Mutations in an antibody Fv directed at a RelE/StbE family toxin

A proline in a helix marks one edge of a largely helical site on the target, a RelE/StbE family addiction module toxin from Pseudomonadota. All structures and effects on binding reported here come from computation, not experiment.

Target sequence: MAYSIQIKPSAQKDLLKLPPQNQTRLLDAIQTLSVNPRPSGIKKLQEHELYRLRVGDYRIIYAIQDQELLILVATIGHRKDVYRR

Starting Fv: VH: QVQLQQSGPELVKPGASVKISCKASGYTSTGLTISWVKQRPGEGPEWIGRIFVHFGITSSTGKFKDKATLTADKSSNTAYIHLSSLTSEDSAVYFCARATDNGGFDYWGQGTTLTVSS VL: DIQMTQSPASLSASVGEAVTITCRLSENVGNYLAWYQQKQGKSPQLLVYRASNLAEGVPSRFSGSGSGTQFSLKINSLQPEDFGTYYCQHYYSSPFTFGGGTKLEIK

The two are predicted to dock like this:
């Protein structure tokens, strides 16, 4: 049972500003959420139904909508930058 | 083992548009990233851009911003390059290549020759 | 864009000789540099990735070295099948530019 994945336009824009080799790593990690939306090592953020996935020095912030089989990626960025917006 | 099969040669008139395809086979289900490279006779390769096939996300050089559009059909693992407003300067061999995180371009299509003549 | 200067532009050598091709870049790319061999009428083939790692199936007479802004490809004991054109390429930042090439001819 696979989830569809949507990446917010703002997250896509931020992704494309990152070093190109890391763009591939991050998108590969996001794609695996399609079959495993809650991989080991994720963190549920307290105030929202949001999750954080770590990929090296980068973070992926996403929501899971189980009824719709949908993952919404809200933020992609370096760990130092992802919480300043 | 990954194989990239490109569409056949194209002979077109100036001002026309062309769409070149690159179909990937023999790979795992993880992400497919395809780069496009232009090479004119007697010259070195020139990187145009890349597309993350599953997501349709692209990046390219500014030089090709108004010339080339990269698209994909993830259901068939096929990447496309659309070239518009063709001139003789666009006559070249166009390659697709798989890009990996740290391995450079390890698999290349056979190339598609585009000839733009009056 | 990161500018790349590849030298020499052409090189003629005999079977059994060793040759070195260099690539100088205007910016530090760490080790995100690749080397390719291209035979006339064919697609480029990856020889070296991440500056010094041989791609699968590449003979051990090829070696890459360097980091940052200067890189070298060395071919020990040239073989007849080694003639062709060699390119360096960085993939550190967009655009992923290629060097101007080195044509290697066998005497």
């Amino acid at each position: 049972m696979a989830y569809s994945i949507q990446i917010k336009p703002s997250a896509q824009k931020d992704l494309l500003k990152l070093p190109p080799q890391n763009q591939t790593r991050l998108l590969d990690a996001i794609q695996t959420l399609s079959v495993n939306p809650r991989p080991s090592g994720i963190k549920k953020l307290q105030e929202h139904e949001l999750y954080r996935l770590r990929v090296g020095d980068y973070r992926i912030i996403y929501a899971i909508q189980d009824q719709e089989l949908l993952i919404l990626v809200a933020t992609i960025g370096h760990r130092k930058d992802v919480y300043r917006r | 083992q990954v194989q990239l099969q490109q569409s056949g040669p194209e002979l077109v008139k100036p001002g026309a548009s062309v769409k070149i395809s690159c179909k990937a086979s023999g790979y795992t289900s993880t992400g497919l990233t395809i780069s496009w490279v232009k090479q004119r006779p007697g010259e070195g390769p020139e990187w145009i851009g890349r597309i993350f096939v599953h997501f349709g996300i692209t990046s390219s050089t500014g030089k090709f911003k108004d010339k080339a559009t990269l698209t994909a059909d993830k259901s068939s693992n096929t990447a496309y390059i659309h070239l518009s407003s063709l001139t003789s300067e666009d006559s070249a061999v166009y390659f697709c290549a798989r890009a990996t995180d740290n391995g450079g371009f390890d698999y290349w299509g056979q190339g598609t020759t585009l000839t733009v003549s009056s | 864009d990161i500018q790349m200067t590849q030298s020499p532009a052409s090189l003629s050598a005999s079977v059994g000789e060793a040759v070195t091709i260099t690539c100088r870049l205007s910016e530090n790319v760490g080790n995100y540099l690749a080397w390719y061999q291209q035979k006339q009428g064919k697609s480029p083939q990856l020889l070296v990735y991440r500056a010094s790692n041989l791609a699968e199936g590449v003979p051990s007479r090829f070696s890459g070295s360097g980091s940052g802004t200067q890189f070298s490809l060395k071919i020990n004991s040239l073989q007849p099948e080694d003639f062709g054109t060699y390119y360096c390429q960085h993939y550190y930042s967009s655009p992923f530019t290629f060097g101007g090439g080195t044509k290697l001819e066998i005497k």

Numbering is sequential along each chain. Each step is compared with the baseline, the best design up to that point.

Step 1. Heavy-chain p.His54Tyr/p.Asn102Tyr appears to boost predicted binding. In CDR-H2, Tyr54 rests against target Gln31, as histidine did, while position 102 in CDR-H3 makes no consistent contact before or after. The larger ring may cover the glutamine better, but the contacts do not explain the gain. Both mutations enter the baseline.

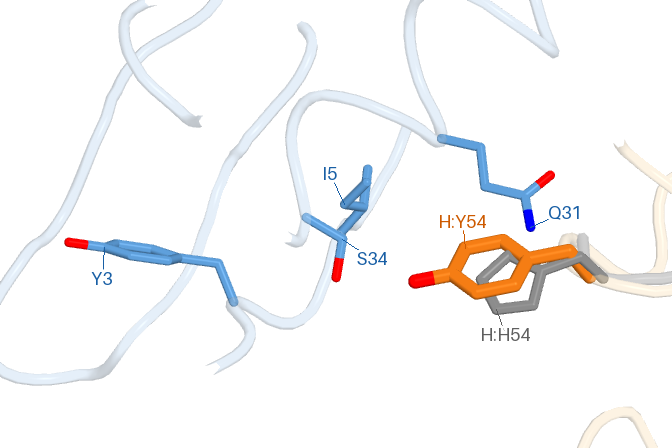
Heavy-chain p.His54Tyr near target Ile5, Gln31 and Ser34, with the old side chain gray, the new one orange and target residues blue. In every panel, a dashed line is a polar contact in that particular model; a bond that most other predictions lack is treated as absent in the text.

Step 2. The heavy-chain p.Arg50Ser/p.Phe55Tyr variant loses much of its predicted affinity. Shortening Arg50 in CDR-H2 removes its hydrogen bond to target Gln23. Phe55 lies against target Ile5, Ile7, Leu27, Ile30 and Gln31, whereas Tyr55 packs only against Leu27 and hydrogen-bonds to Gln31, suggesting that a hydroxyl suits this hydrophobic patch poorly. The pose shifts, and light-chain Tyr32 leaves target Gln21. New contacts from heavy-chain Ser59 to target Leu16, and between the backbones of light-chain Ser94 and target Lys17, do not compensate.

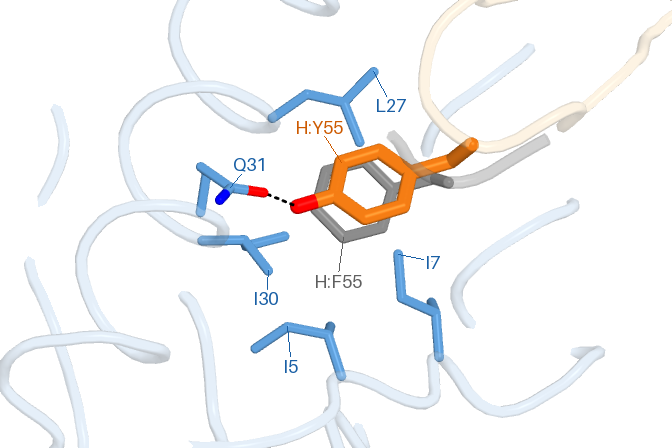
Heavy-chain p.Phe55Tyr with target Ile5, Ile7, Leu27, Ile30 and Gln31.

Step 3. The variant with heavy-chain p.Gly31Tyr and light-chain p.Ser94Asp shows reduced binding in the model. In the baseline, the backbone of Gly31 in CDR-H1 hydrogen-bonds to target Asp28; tyrosine replaces that bond with side-chain packing. Asp94 in CDR-L3 only grazes target Pro20, as serine did. Either the lost bond or a charge beside the nonpolar proline could be responsible.

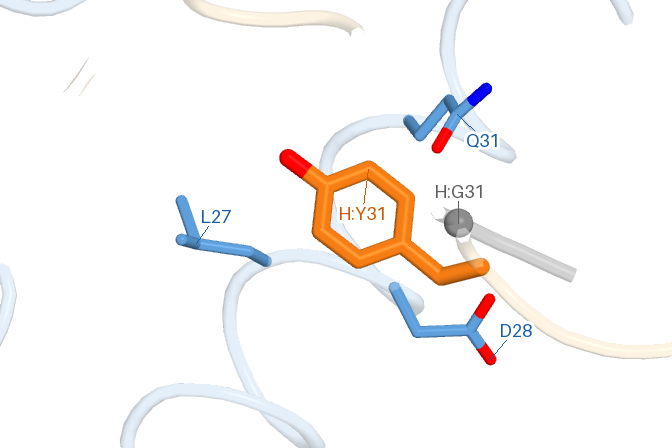
Heavy-chain p.Gly31Tyr with target Leu27, Asp28 and Gln31.

Step 4. Heavy-chain p.Tyr54Ser with light-chain p.Phe96Tyr appears to compromise predicted binding severely. No reliable pose emerges, so only the old contacts offer clues. Serine is probably too small to cover target Gln31 as Tyr54 does, and the hydroxyl added in CDR-L3 may disturb the fit of Phe96 against target Pro20.

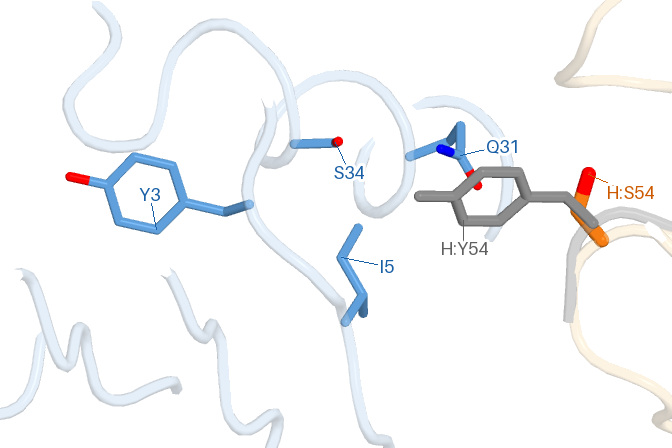
Heavy-chain p.Tyr54Ser with target Tyr3, Ile5, Gln31 and Ser34.

Step 5. The variant with heavy-chain p.Asp101Leu and light-chain p.Tyr91Arg suffers a large loss of computed affinity. Its placement on the target is uncertain. In the baseline, Asp101 in CDR-H3 brushes target Thr24, and Tyr91 in CDR-L3 brushes target Gln21. Such faint contacts do not account for the loss; either residue may instead support the shape of the loops.

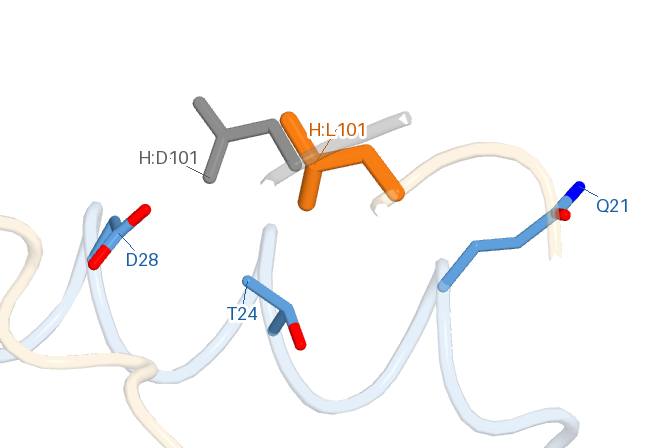
Heavy-chain p.Asp101Leu with target Gln21, Thr24 and Asp28.

Step 6. The light-chain p.Tyr92Lys/p.Ser94Ile variant shows improved binding in the model. Within CDR-L3, Ile94 packs against target Pro20, which serine scarcely reached. Lys92 stays peripheral, adding a light touch on target Gln21 to the one on Pro20. A branched hydrocarbon against the proline ring is the likelier cause, although neither mutation is tested alone. Both join the baseline.

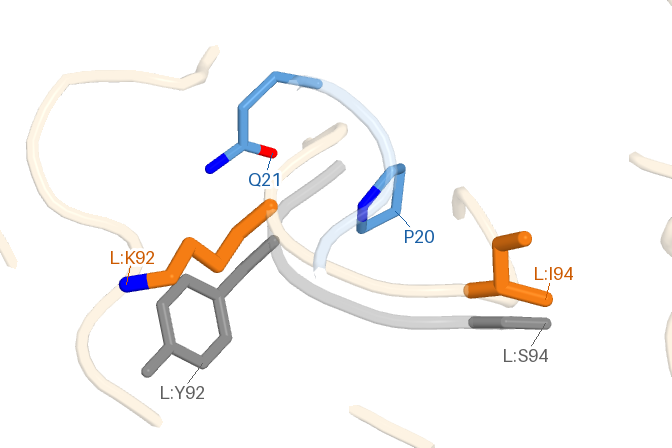
Light-chain p.Tyr92Lys/p.Ser94Ile with target Pro20 and Gln21.

Step 7. Heavy-chain p.Gly31Leu/p.Thr58Val appears to weaken predicted binding sharply. The Fv adopts a different pose, in which Leu31 gives up the backbone bond to target Asp28 and sits against target Ile5, Ile7, Ile30 and Gln31, the surface Phe55 covers in the baseline. Val58 in CDR-H2 loses threonine's slight contact with target Leu16. The patch seems to attract hydrophobic side chains, even in a less favorable arrangement.

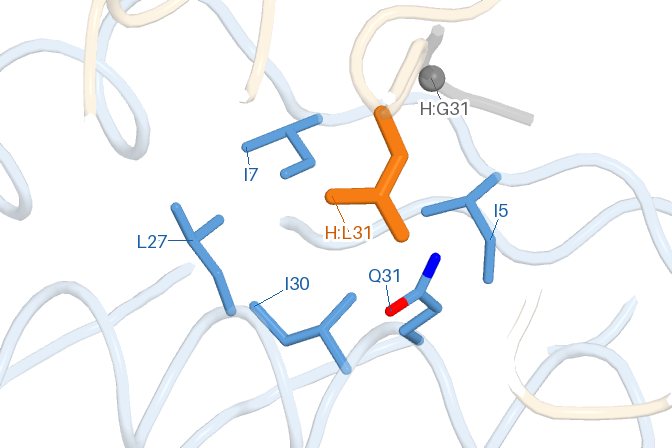
Heavy-chain p.Gly31Leu with target Ile5, Ile7, Ile30 and Gln31, the old binder laid onto the new pose.

Step 8. The variant with heavy-chain p.Phe52Trp and light-chain p.Lys92Tyr loses affinity by a wide margin in the prediction. It cannot be placed with confidence. Phe52 in CDR-H2 fits against target Gln23, Thr24 and Leu27, where an indole may be too bulky. Lys92 only skims target Pro20 and Gln21, and earlier baselines accommodate tyrosine there, so tryptophan is the stronger suspect.

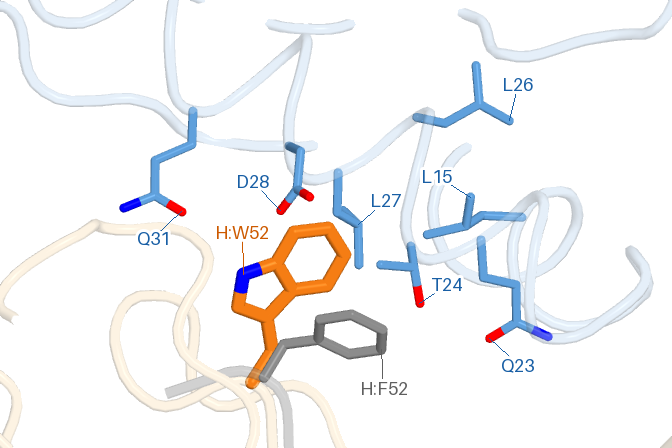
Heavy-chain p.Phe52Trp laid onto the baseline pose, with target Gln23, Thr24 and Leu27.

Step 9. The heavy-chain p.Phe52Trp/p.Phe55Tyr variant shows greatly reduced computed binding. It has no dependable pose. The two original phenylalanines both contact target Leu27, so added bulk on one and polarity on the other plausibly disrupt a shared hydrophobic core. Each mutation has now fared badly with two different partners.

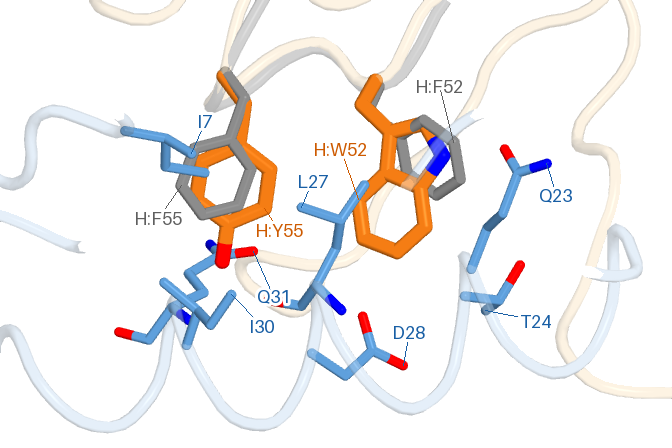
Heavy-chain p.Phe52Trp/p.Phe55Tyr laid onto the baseline pose, with target Ile7, Thr24, Leu27 and Ile30.

Step 10. Heavy-chain p.Ile57Trp/p.Thr58Ser appears to impair predicted binding heavily. The complex is left poorly defined. Ile57 in CDR-H2 nestles among target Gln12, Leu16 and Leu27, while Thr58 merely grazes Leu16. A broad, rigid indole may not fit the space that suits isoleucine, though the serine could also contribute.

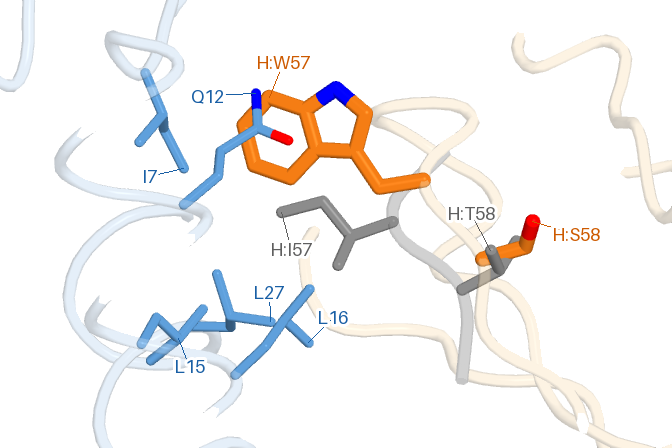
Heavy-chain p.Ile57Trp/p.Thr58Ser laid onto the baseline pose, with target Gln12, Leu16 and Leu27.

Step 11. The light-chain p.Ile94Glu/p.Phe96His variant gives up much of its modelled affinity. No convincing pose is found. Both original side chains lie against target Pro20, whose ring offers no hydrogen-bonding partner to glutamate or histidine. Together with steps 3 and 6, this suggests a preference for nonpolar neighbors.

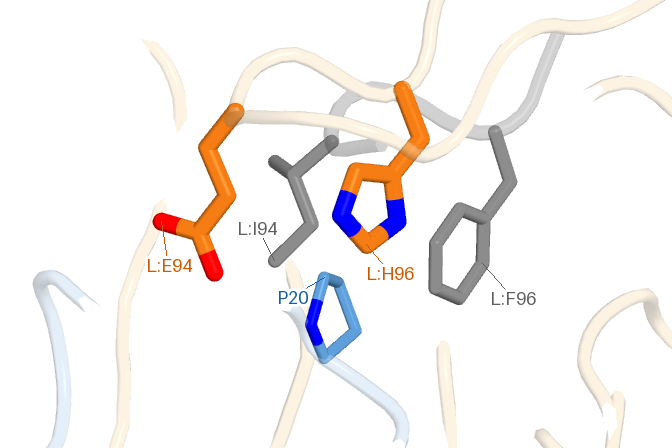
Light-chain p.Ile94Glu/p.Phe96His with target Pro20.

Step 12. The heavy-chain p.Phe55Leu/p.Ser59Thr variant shows much weaker predicted binding. Its orientation is unresolved. Leucine remains hydrophobic but may lack the reach and flat face with which Phe55 spans target Ile5, Ile7, Leu27, Ile30 and Gln31. Ser59 in CDR-H2 has only marginal contact with target Leu16 and Gln23.

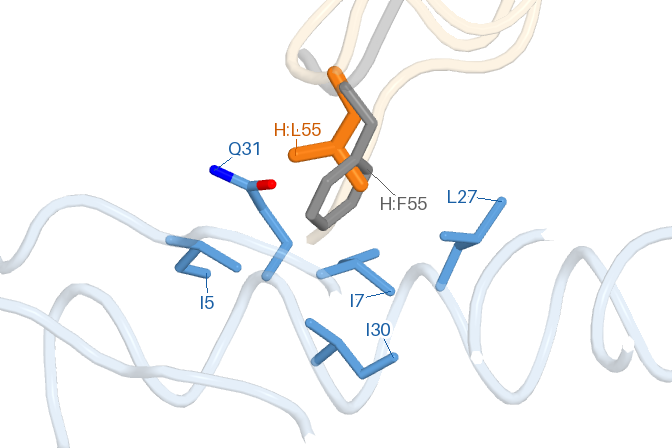
Heavy-chain p.Phe55Leu with target Ile5, Ile7, Leu27, Ile30 and Gln31.

Step 13. Heavy-chain p.Arg50Phe/p.Thr58Gln appears to cut computed binding substantially. The model settles on no trustworthy pose. Phenylalanine, like serine in step 2, cannot reproduce the hydrogen bond from Arg50 to target Gln23, which points to a need for a long polar donor. The effect of lengthening Thr58 beside target Leu16 cannot be separated out.

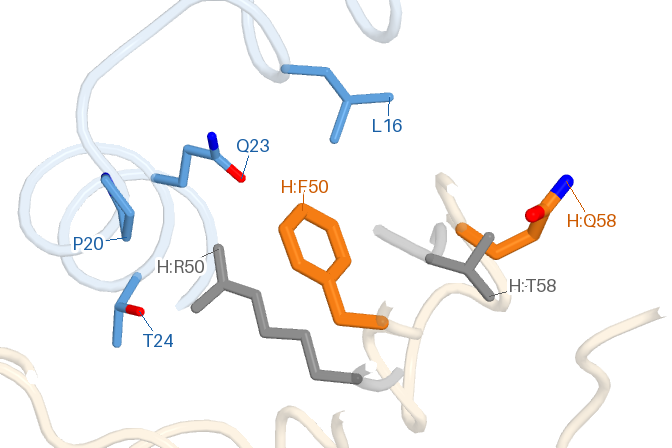
Heavy-chain p.Arg50Phe/p.Thr58Gln with target Leu16, Pro20 and Gln23.

Step 14. The heavy-chain p.Gly31Ala/p.Phe55Leu variant loses a great deal of predicted affinity. As in step 12, leucine replaces the ring on the patch around target Ile7 and Ile30, and no credible pose results. Alanine may also hinder the backbone approach to target Asp28, since glycine permits conformations that other residues disfavor.

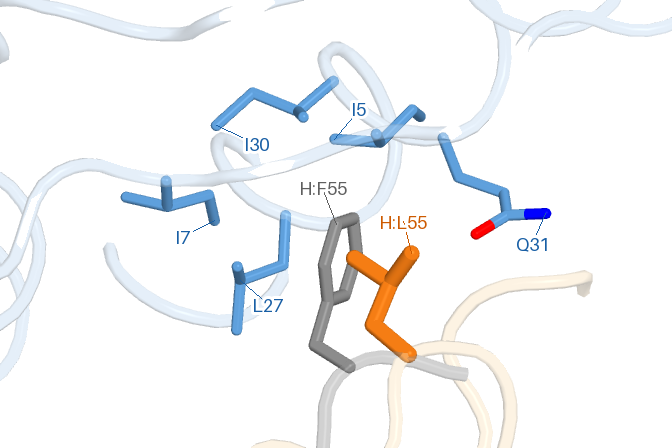
Heavy-chain p.Phe55Leu with target Ile5, Ile7, Leu27, Ile30 and Gln31.

Step 15. The heavy-chain p.Gly31Arg/p.Ser59Met variant shows markedly reduced binding in the model. Arg31 trades the backbone hydrogen bond for a salt bridge to target Asp28 and packs against Asp28 and target Thr24. Met59, like serine, hardly reaches target Leu16 and Gln23, while light-chain Ile94 loses its packing on target Pro20. The salt bridge may come at the expense of fit across the interface.

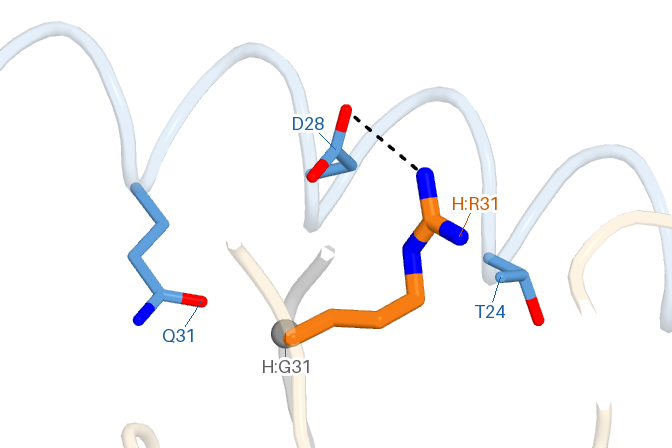
Heavy-chain p.Gly31Arg with target Thr24, Asp28 and Gln31.

Step 16. Heavy-chain p.Ser59Ile with light-chain p.Ser93Ile appears to compromise predicted binding. Ile59 packs against target Leu16, which serine only brushed, and heavy-chain Arg50 gains a hydrogen bond to the backbone of target Pro20. Ile93 in CDR-L3 stays at the fringe of Pro20. These contacts leave the decline unexplained.

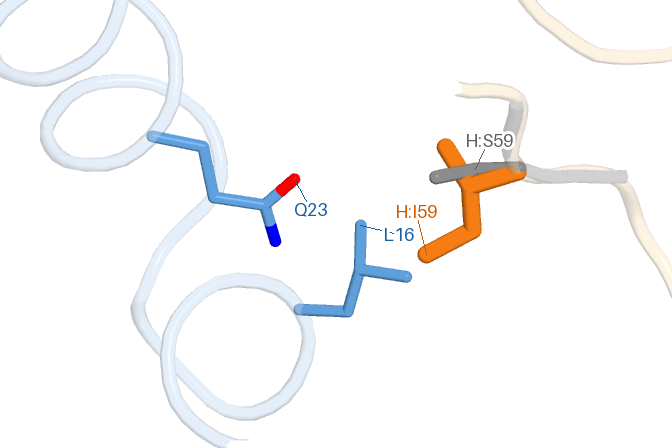
Heavy-chain p.Ser59Ile with target Leu16 and Gln23.

The best design is the baseline from step 6, carrying heavy-chain p.His54Tyr/p.Asn102Tyr and light-chain p.Tyr92Lys/p.Ser94Ile. It is predicted to bind far better than the starting Fv, with moderate confidence in the interface.

Final Fv: VH: QVQLQQSGPELVKPGASVKISCKASGYTSTGLTISWVKQRPGEGPEWIGRIFVYFGITSSTGKFKDKATLTADKSSNTAYIHLSSLTSEDSAVYFCARATDYGGFDYWGQGTTLTVSS VL: DIQMTQSPASLSASVGEAVTITCRLSENVGNYLAWYQQKQGKSPQLLVYRASNLAEGVPSRFSGSGSGTQFSLKINSLQPEDFGTYYCQHYKSIPFTFGGGTKLEIK

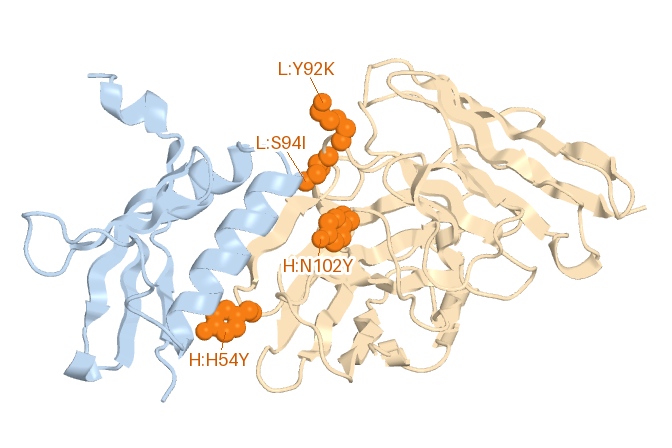
The final complex, with the target pale blue, the binder pale orange and side chains that differ from the start as orange spheres.

Because every step pairs two mutations, preferences at single positions remain inferences. The predictions favor a hydrophobic CDR-H2 core around target Leu27: heavy-chain Phe55 across the patch of target Ile5, Ile7 and Ile30, Phe52 against target Gln23 and Thr24, and Ile57 beside target Gln12 and Leu16. Around this core, they favor heavy-chain Tyr54 on target Gln31, Arg50 as a donor to target Gln23, and Gly31 with its backbone bonded to target Asp28. On the light-chain side, they favor nonpolar Ile94 and Phe96 against target Pro20, with Tyr32 on target Gln21.

They disfavor tryptophan at heavy-chain 52 or 57, tyrosine or leucine at 55, loss of Arg50, and each side chain tried at 31, as well as acidic residues at light-chain 94 and more polar rings at 96. Heavy-chain Asp101 remains near the like charge of target Asp28, but the one variant replacing it is predicted to bind far worse. The models also give no support to changing heavy-chain Thr58 or Ser59 for extra contact at the rim.